# Side-chain substitutions in a minibinder against ATPase P

The target is ATPase P from Bacillota, possibly a single domain of it.

Target sequence: MDKVLVYDIPGRGTLEIRHLVLDLNGTIAFQGKIRESTRRLINELSRRVKVYVLTADTRGKAHHLCSSLEAEVCLIEKGREKEGKAEFIREKGSGETIALGNGDNDQLMLEASLLGIVVLGEEGCSVPSLLKADMVVKDVDTALGILLDPDTLKATLRG

Starting binder sequence: MSEKFKKIKEKAKKIFEDKGLPYEEDENSIMAVIGAMKLFVYDDDGEIFIFLKLGRGYSDEELLEAFKSALKVIDEIENQ

Predicted structure:
Amino acid sequence: MDKVLVYDIPGRGTLEIRHLVLDLNGTIAFQGKIRESTRRLINELSRRVKVYVLTADTRGKAHHLCSSLEAEVCLIEKGREKEGKAEFIREKGSGETIALGNGDNDQLMLEASLLGIVVLGEEGCSVPSLLKADMVVKDVDTALGILLDPDTLKATLRG
Amino acid sequence: MSEKFKKIKEKAKKIFEDKGLPYEEDENSIMAVIGAMKLFVYDDDGEIFIFLKLGRGYSDEELLEAFKSALKVIDEIENQ
Repeated sequence: MDKVLVYDIPGRGTLEIRHLVLDLNGTIAFQGKIRESTRRLINELSRRVKVYVLTADTRGKAHHLCSSLEAEVCLIEKGREKEGKAEFIREKGSGETIALGNGDNDQLMLEASLLGIVVLGEEGCSVPSLLKADMVVKDVDTALGILLDPDTLKATLRG
Repeated sequence: MSEKFKKIKEKAKKIFEDKGLPYEEDENSIMAVIGAMKLFVYDDDGEIFIFLKLGRGYSDEELLEAFKSALKVIDEIENQ
């Protein structure tokens, strides 16, 4: 009950988002680092929605990089990343989930999410993920900022 | 609306008009239709967001063509 983002979209109804799913490398982290601005936005969002970070990185490396994030780090099994990420979305509830990604392994989770956002960060994005996303941002902070402002997202989705 | 956004909005409007792109604006936003995509520029308390929304029901080719056009427009807004 406590952690839900509610967006009342004119003409589309009310969206209730309970899960925010973030890919790690190439999406929120670049060259093994997460910018301070990105960390602050993720942690602010975590007060309003349950935040997950998905990665196939080693458990120790992923937890070290994400140590200051108020997010659940979830390991996806290597060799099954594309399908495993989509299964994660479906298990949480596609209609209550927003996902951010950039790579080829993110395409199915972006498609499965209520709102899939592809990030054209410093590493770029895969064409399949671009085509399956609902939104494209050049900076992950843009996406996170939009999600924190119901009026911004409402205006975007209205038309 | 911030002074930063006011400048960006006027620049974007000129670009959209020069390219014949339909657009709508509000106090804190401007949106242009670029084929199968919509380009948004939004001001939230001085933070400027630029992003694309993909249209539904378009072919992959239509989306990719719109994307190529949209990237050029974004570049002009940000660097021109």

Every structure and binding outcome here comes from computation, not from measurement.

## The binder's strands and second helix

The first mutant is F40Y/L63M. In the starting design, binder F40 on strand 3 rests against target T156, and binder L63 on helix 2 against target L131. The mutant ranks lower, so the start remains the running best. No reliable bound arrangement emerges, leaving it unclear whether the added hydroxyl or the more flexible methionine is responsible.

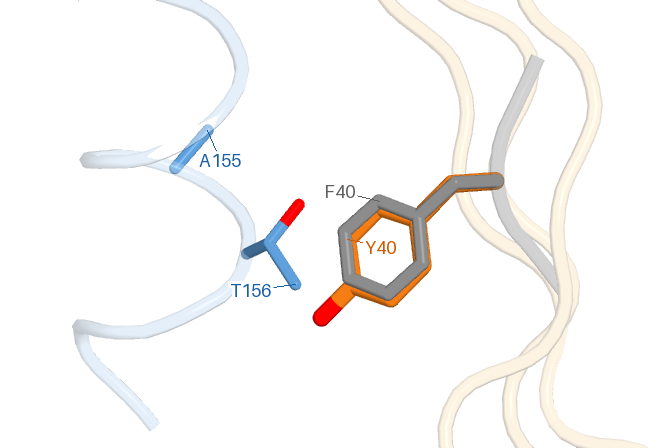
F40Y near target A155 and T156, with the old side chain in gray, the new one in orange and target residues in blue. Dashes in these pictures mark polar contacts in a single prediction; the text follows the consensus of the predictions, so the two can differ.

L63A/L64F changes neighboring binder leucines that both lean on target L131. It ranks far lower, and its placement on the target is uncertain. Alanine removes nonpolar surface while phenylalanine adds a rigid ring, so the pair may spoil the fit around that target leucine.

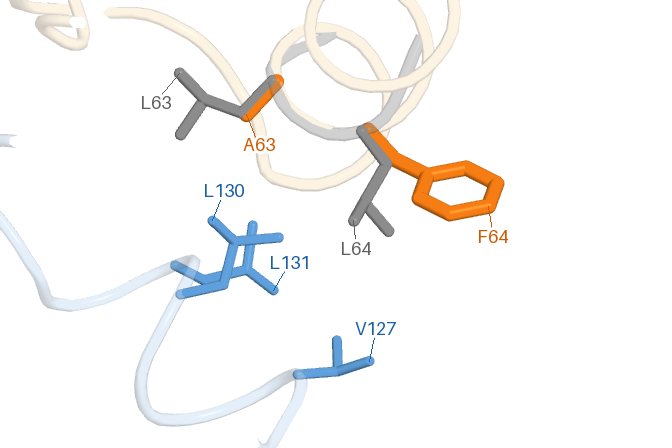
L63A/L64F, overlaid on the earlier design's pose, with target V127, L130 and L131.

F40L/L52K alters the contact with target T156 and also binder L52, which touches target V136 and forms a backbone hydrogen bond with it. The ranking is about the same, and the mutant is not kept. The binder shifts: its L40 meets target A155 and T156, while its K52 lies against target M135, T156 and L157, near the like charge of target R12. Binder F51 takes over the backbone bond to target V136, which may compensate for the disruption.

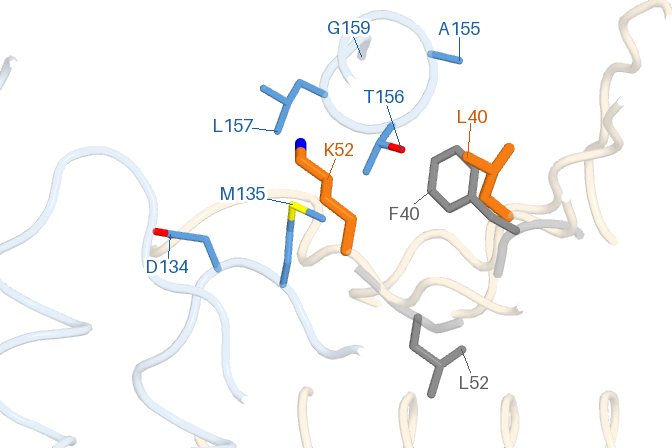
F40L/L52K, with the old binder overlaid on the new pose, near target M135, A155, T156 and L157.

Y42R/F51M replaces two binder aromatics: Y42, against target T152, and F51, against target M135, I146 and T156. Binding is predicted to be weaker, with no dependable pose. Broad rings plausibly cover this largely uncharged patch better than flexible chains, although the two effects cannot be separated.

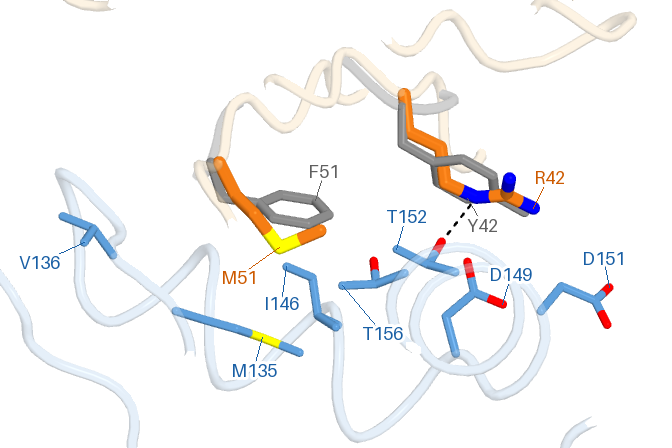
Y42R/F51M among target M135, I146, T152 and T156.

In F40W/L54I/L64F, the original binder F40 touches target T156, while binder L54 and L64 touch target L131. The backbone of L54 also bonds to that of target D134. This mutant ranks far lower and cannot be placed reliably. The larger rings may crowd the interface, or isoleucine's branch near the backbone may disturb the strand pairing.

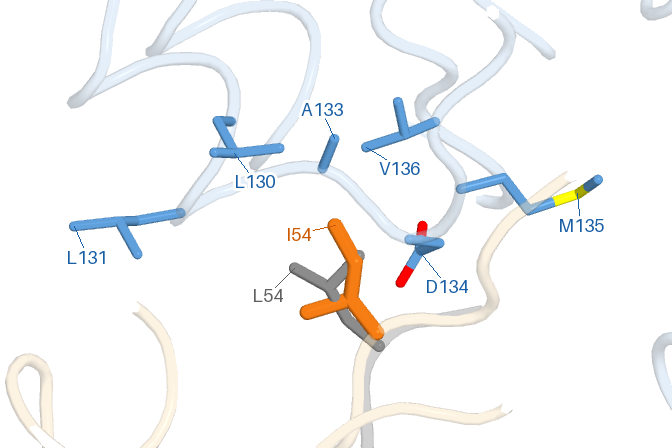
L54I beside target L131, A133 and D134.

I50G/L64M changes binder I50, which only grazes target T142, together with the leucine at 64 that meets target L131. The mutant is predicted to bind worse, and its contacts are unresolved. Glycine generally destabilizes strands, so the cost could lie in the binder's own fold as well as in its helix contact.

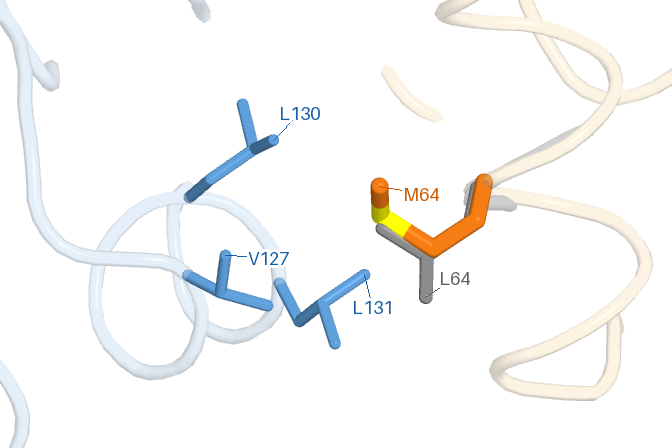
L64M near target V127, L130 and L131.

F40I/F49L/L63Y spans sheet and helix. Binder F49 covers target T142, G145 and I146, while binder F40 and L63 meet target T156 and L131, respectively. The combination ranks far lower, without a trustworthy pose. Smaller side chains on the sheet and a bulkier one on the helix may fit poorly together, but no single substitution can be blamed.

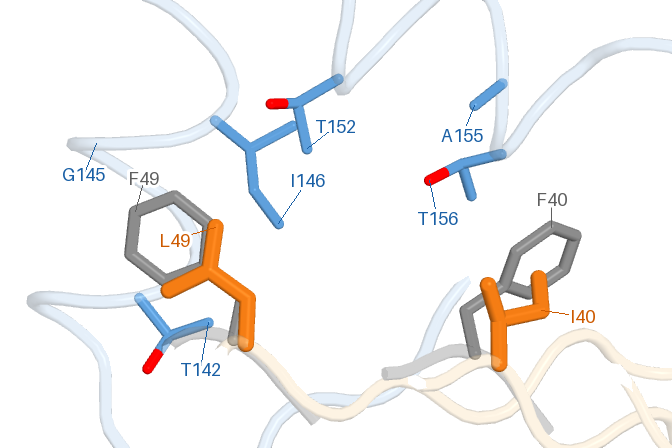
F40I/F49L with target T142, G145, I146 and T156.

F51L/L52I/L71F affects the binder ring over target M135, I146 and T156, the leucine paired with target V136, and a helix leucine that just reaches target L120. Predicted binding is far weaker, and the bound geometry is uncertain. All three replacements are hydrophobic, which suggests that shape matters here as well as nonpolar character.

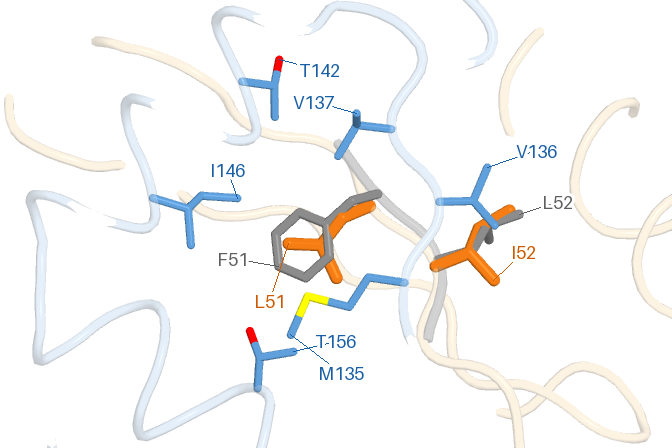
F51L/L52I against target M135, V136, I146 and T156.

F49S/K53I replaces the ring over target T142, G145 and I146, along with binder K53, which brushes target D134, T156, L157 and G159. It ranks lower, so the start is still the running best. There is no reliable pose to explain this, although serine would probably leave much of the ring's footprint uncovered.

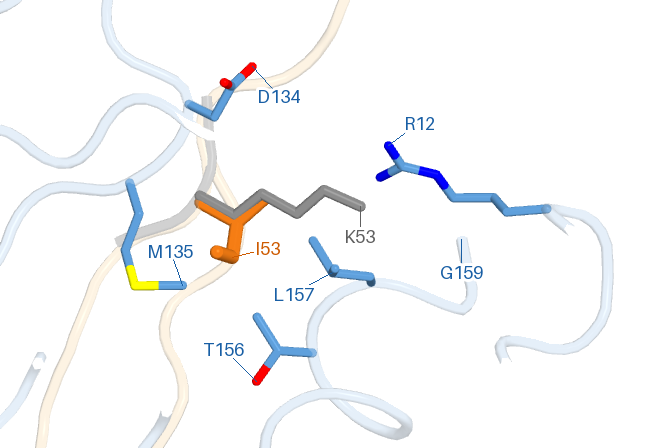
K53I near target D134, T156, L157 and G159.

## Along strand 4

L54K/G55R changes the end of strand 4 and the following loop. Binder L54 touches target L131 and pairs with the backbone of target D134, while binder G55 has no lasting contact. The mutant ranks higher and becomes the running best. Binder K54 keeps the pairing and adds hydrogen bonds to the backbone of target L131 and A133, and binder L64 now reaches target V127. Lysine's amino group plausibly suits the carbonyls exposed where the target helix ends. Binder R55 makes no steady contact, though it could contribute indirectly.

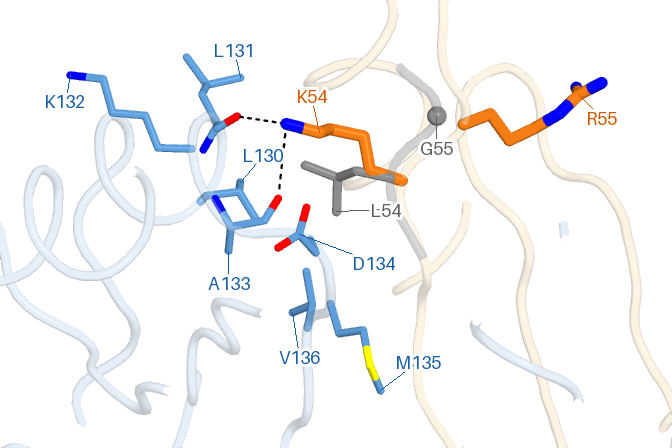
L54K/G55R beside target L131, K132, A133 and D134.

On this background comes F51W/F67Y. Binder F51 now sits among target M135, T142, I146, T152 and T156, and binder F67 lies on target L120 and L130. The mutant is predicted to bind more weakly. Both new rings keep those partners, and the tryptophan adds a hydrogen bond to target T156. However, binder Y42, F49 and L64 lose their hold on target T152, I146 and V127, respectively, so the extra bulk may loosen the surrounding fit.

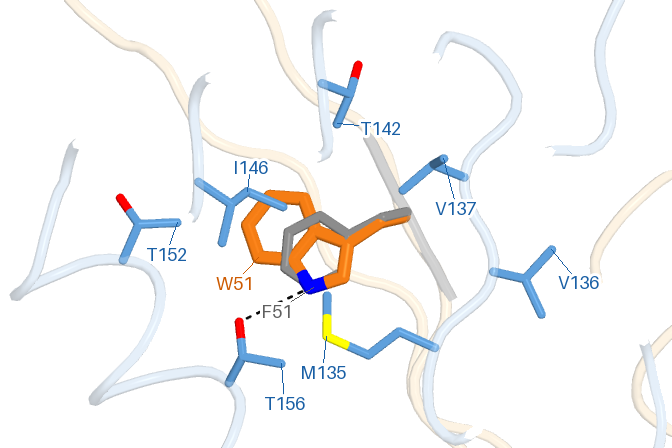
F51W among target M135, T142, I146, T152 and T156.

K53I/L64Y replaces a lysine lying along target T156 and L157 and a leucine against target V127 and L131. It ranks lower. Binder I53 contacts target M135 and T156, but binder Y64 only skims target L130 and L131, and binder L63 loses its contact with target L131. Looser packing between the helices is a likely cause, consistent with the other mutants that place a ring at position 64.

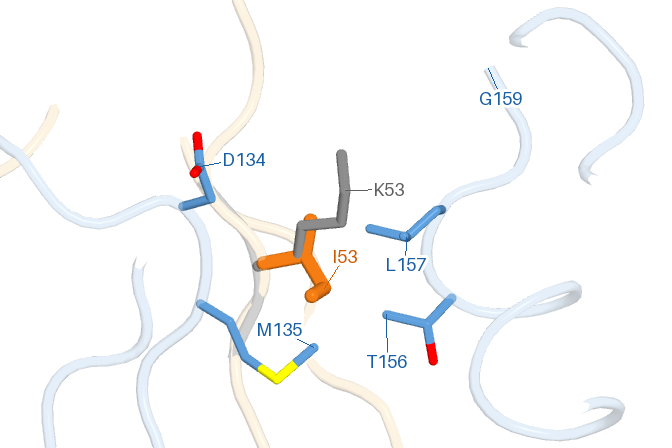
K53I near target M135, T156 and L157.

S2T/P22E/F49L combines two loop positions that lack steady target contacts with the ring covering target T142, G145 and I146. Predicted binding is essentially unchanged, and the running best stays. Binder L49 retains only target T142, and some helix packing is lost. The ring at 49 therefore seems dispensable when a nonpolar side chain remains.

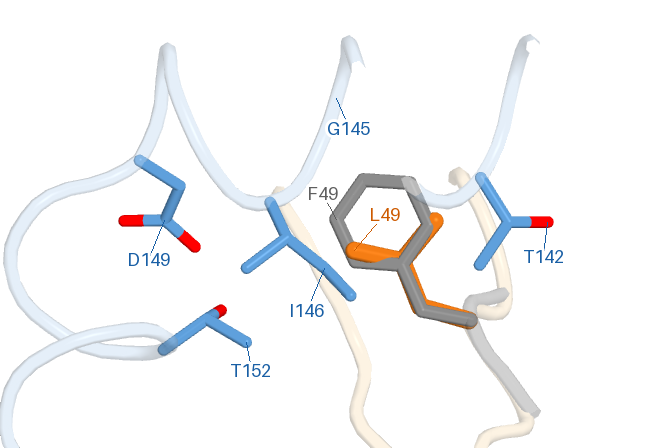
F49L beside target T142, G145 and I146.

## Strand 3 and the surrounding surface

Y42F/F49L/S69D pairs that same substitution at 49 with changes to binder Y42, which rests on target T152 and A155, and binder S69, which has no regular target partner. It is predicted to bind more tightly, and all three substitutions are carried forward. Binder F42 keeps the tyrosine's contacts, L49 touches target T142, and binder K38 regains a hydrogen bond to the backbone of target G159. Removing the hydroxyl may make the ring cheaper to bury, but that change is not tested alone.

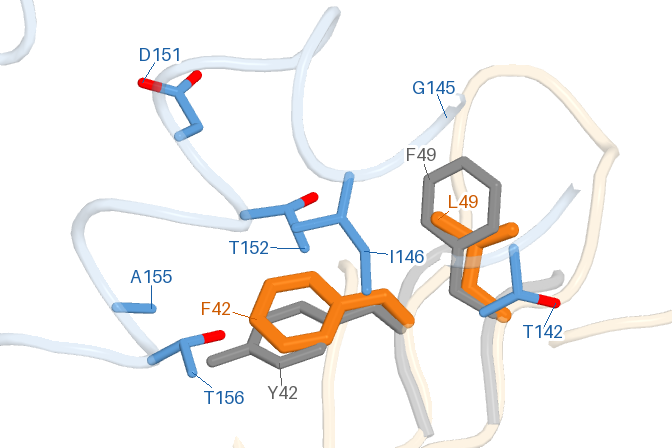
Y42F/F49L with target T142, I146, T152 and A155.

F42D/D60Q/E78S changes the ring on target T152 and A155, an aspartate touching target L131, and a glutamate that forms a salt bridge with target K138. The mutant ranks far lower and has no convincing bound arrangement. Likely costs include placing a charge on a site suited to a ring and giving up the salt bridge.

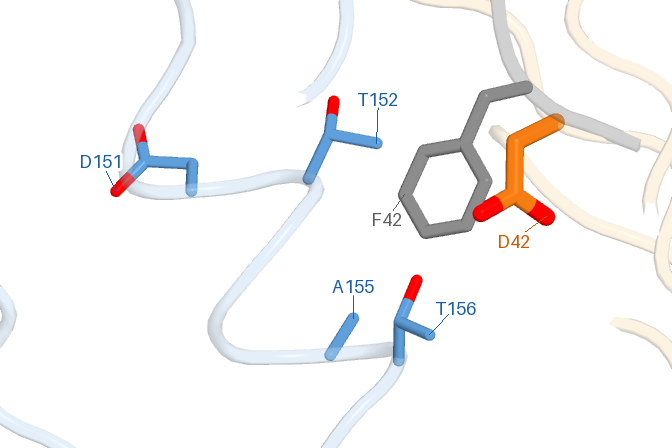
F42D near target D151, T152 and A155.

E25Q/N28Y alters binder residues on strand 1 and a nearby loop, neither in sustained contact with the target. It ranks about level with the running best and is not retained. The new side chains also find no target partner. The bond from binder K38 to target G159 disappears, suggesting that it contributes little.

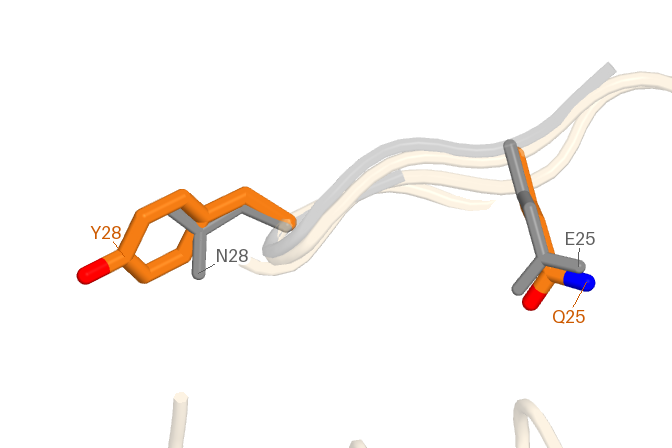
E25Q/N28Y, with no target residue close enough to be drawn.

F42Y/L49N/L64Y changes the binder's contacts with target T152 and A155 at position 42, target T142 at 49, and target V127 and L131 at 64. It is predicted to bind far worse, with no reliable placement. Each substitution adds a polar group at a packing site, where burial may be costly without a hydrogen-bond partner.

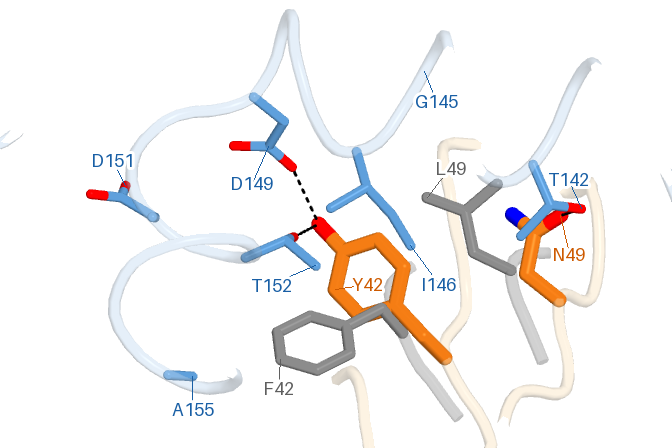
F42Y/L49N near target T142, I146, T152 and A155.

L52M/K53G replaces the leucine paired with target V136 and the lysine now lying across target M135, T156 and L157. The mutant ranks lower. Binder M52 preserves both packing and backbone bonding, whereas G53 hardly reaches target D134 and M135. Losing the lysine's long hydrocarbon stem, and making the strand more flexible, probably accounts for the decline.

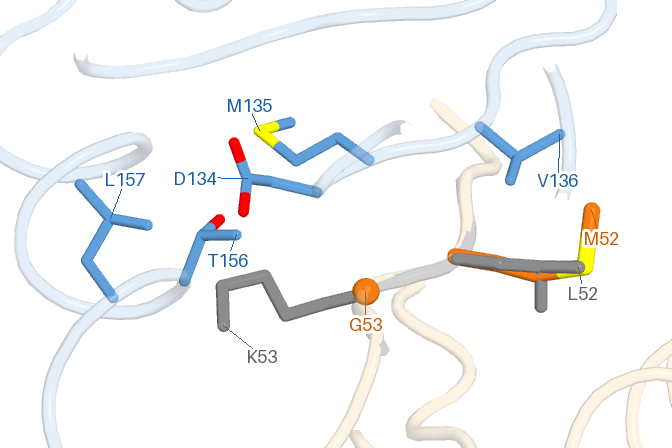
L52M/K53G beside target M135, V136, T156 and L157.

D44S/F67T changes binder D44, which sits against the similarly charged target D149, and binder F67, which covers target L120 and L130. It ranks far higher and becomes the running best. Binder S44 hydrogen-bonds to target D149, replacing a likely repulsion. Binder T67 still touches target L130, while binder L71 now settles against target L120 and K138, perhaps because the smaller threonine lets the helix approach. Either substitution, or both, could drive the gain.

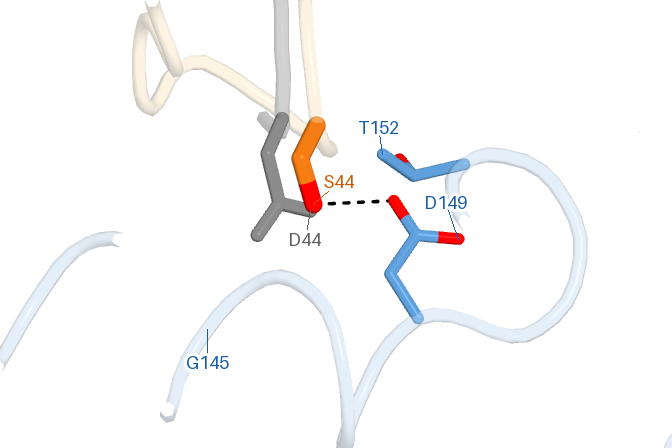
D44S beside target G145, D149 and T152.

## The interface as a whole

The best design overall carries Y42F/D44S/F49L/L54K/G55R/F67T/S69D. It ranks far higher than the start, and its interface is predicted with confidence.

Final binder sequence: MSEKFKKIKEKAKKIFEDKGLPYEEDENSIMAVIGAMKLFVFDSDGEILIFLKKRRGYSDEELLEATKDALKVIDEIENQ

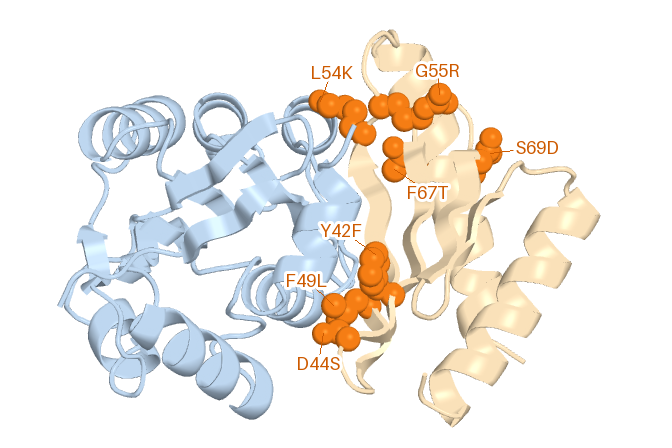
The final complex, with the target in pale blue, the binder in pale orange and side chains that differ from the start as orange spheres.

The predictions favor a binder strand that pairs with the target backbone, through binder position 52 at target V136 and position 54 at target D134. Lysine at 54 also reaches the backbone of target L131 and A133, while lysine at 53 lies against target T156. On the adjoining sheet, they favor phenylalanines at binder 40, 42 and 51 and a nonpolar residue at 49, together covering target M135, T142, I146, T152, A155 and T156. A small, neutral hydrogen-bond donor at binder 44 suits target D149.

On the binder helix, the favored combination is leucine at 64 against target V127 and L131, threonine at 67 against target L130, leucine at 71 against target L120, and acidic residues at 75 and 78 forming salt bridges with target K138.

Because the substitutions come in groups, the cautions about individual binder positions are inferences. The predictions argue against glycine in strand 4, charge at 42, an acid at 44, small polar residues at 49, replacing the phenylalanine at 51, and aromatic rings at 63 or 64.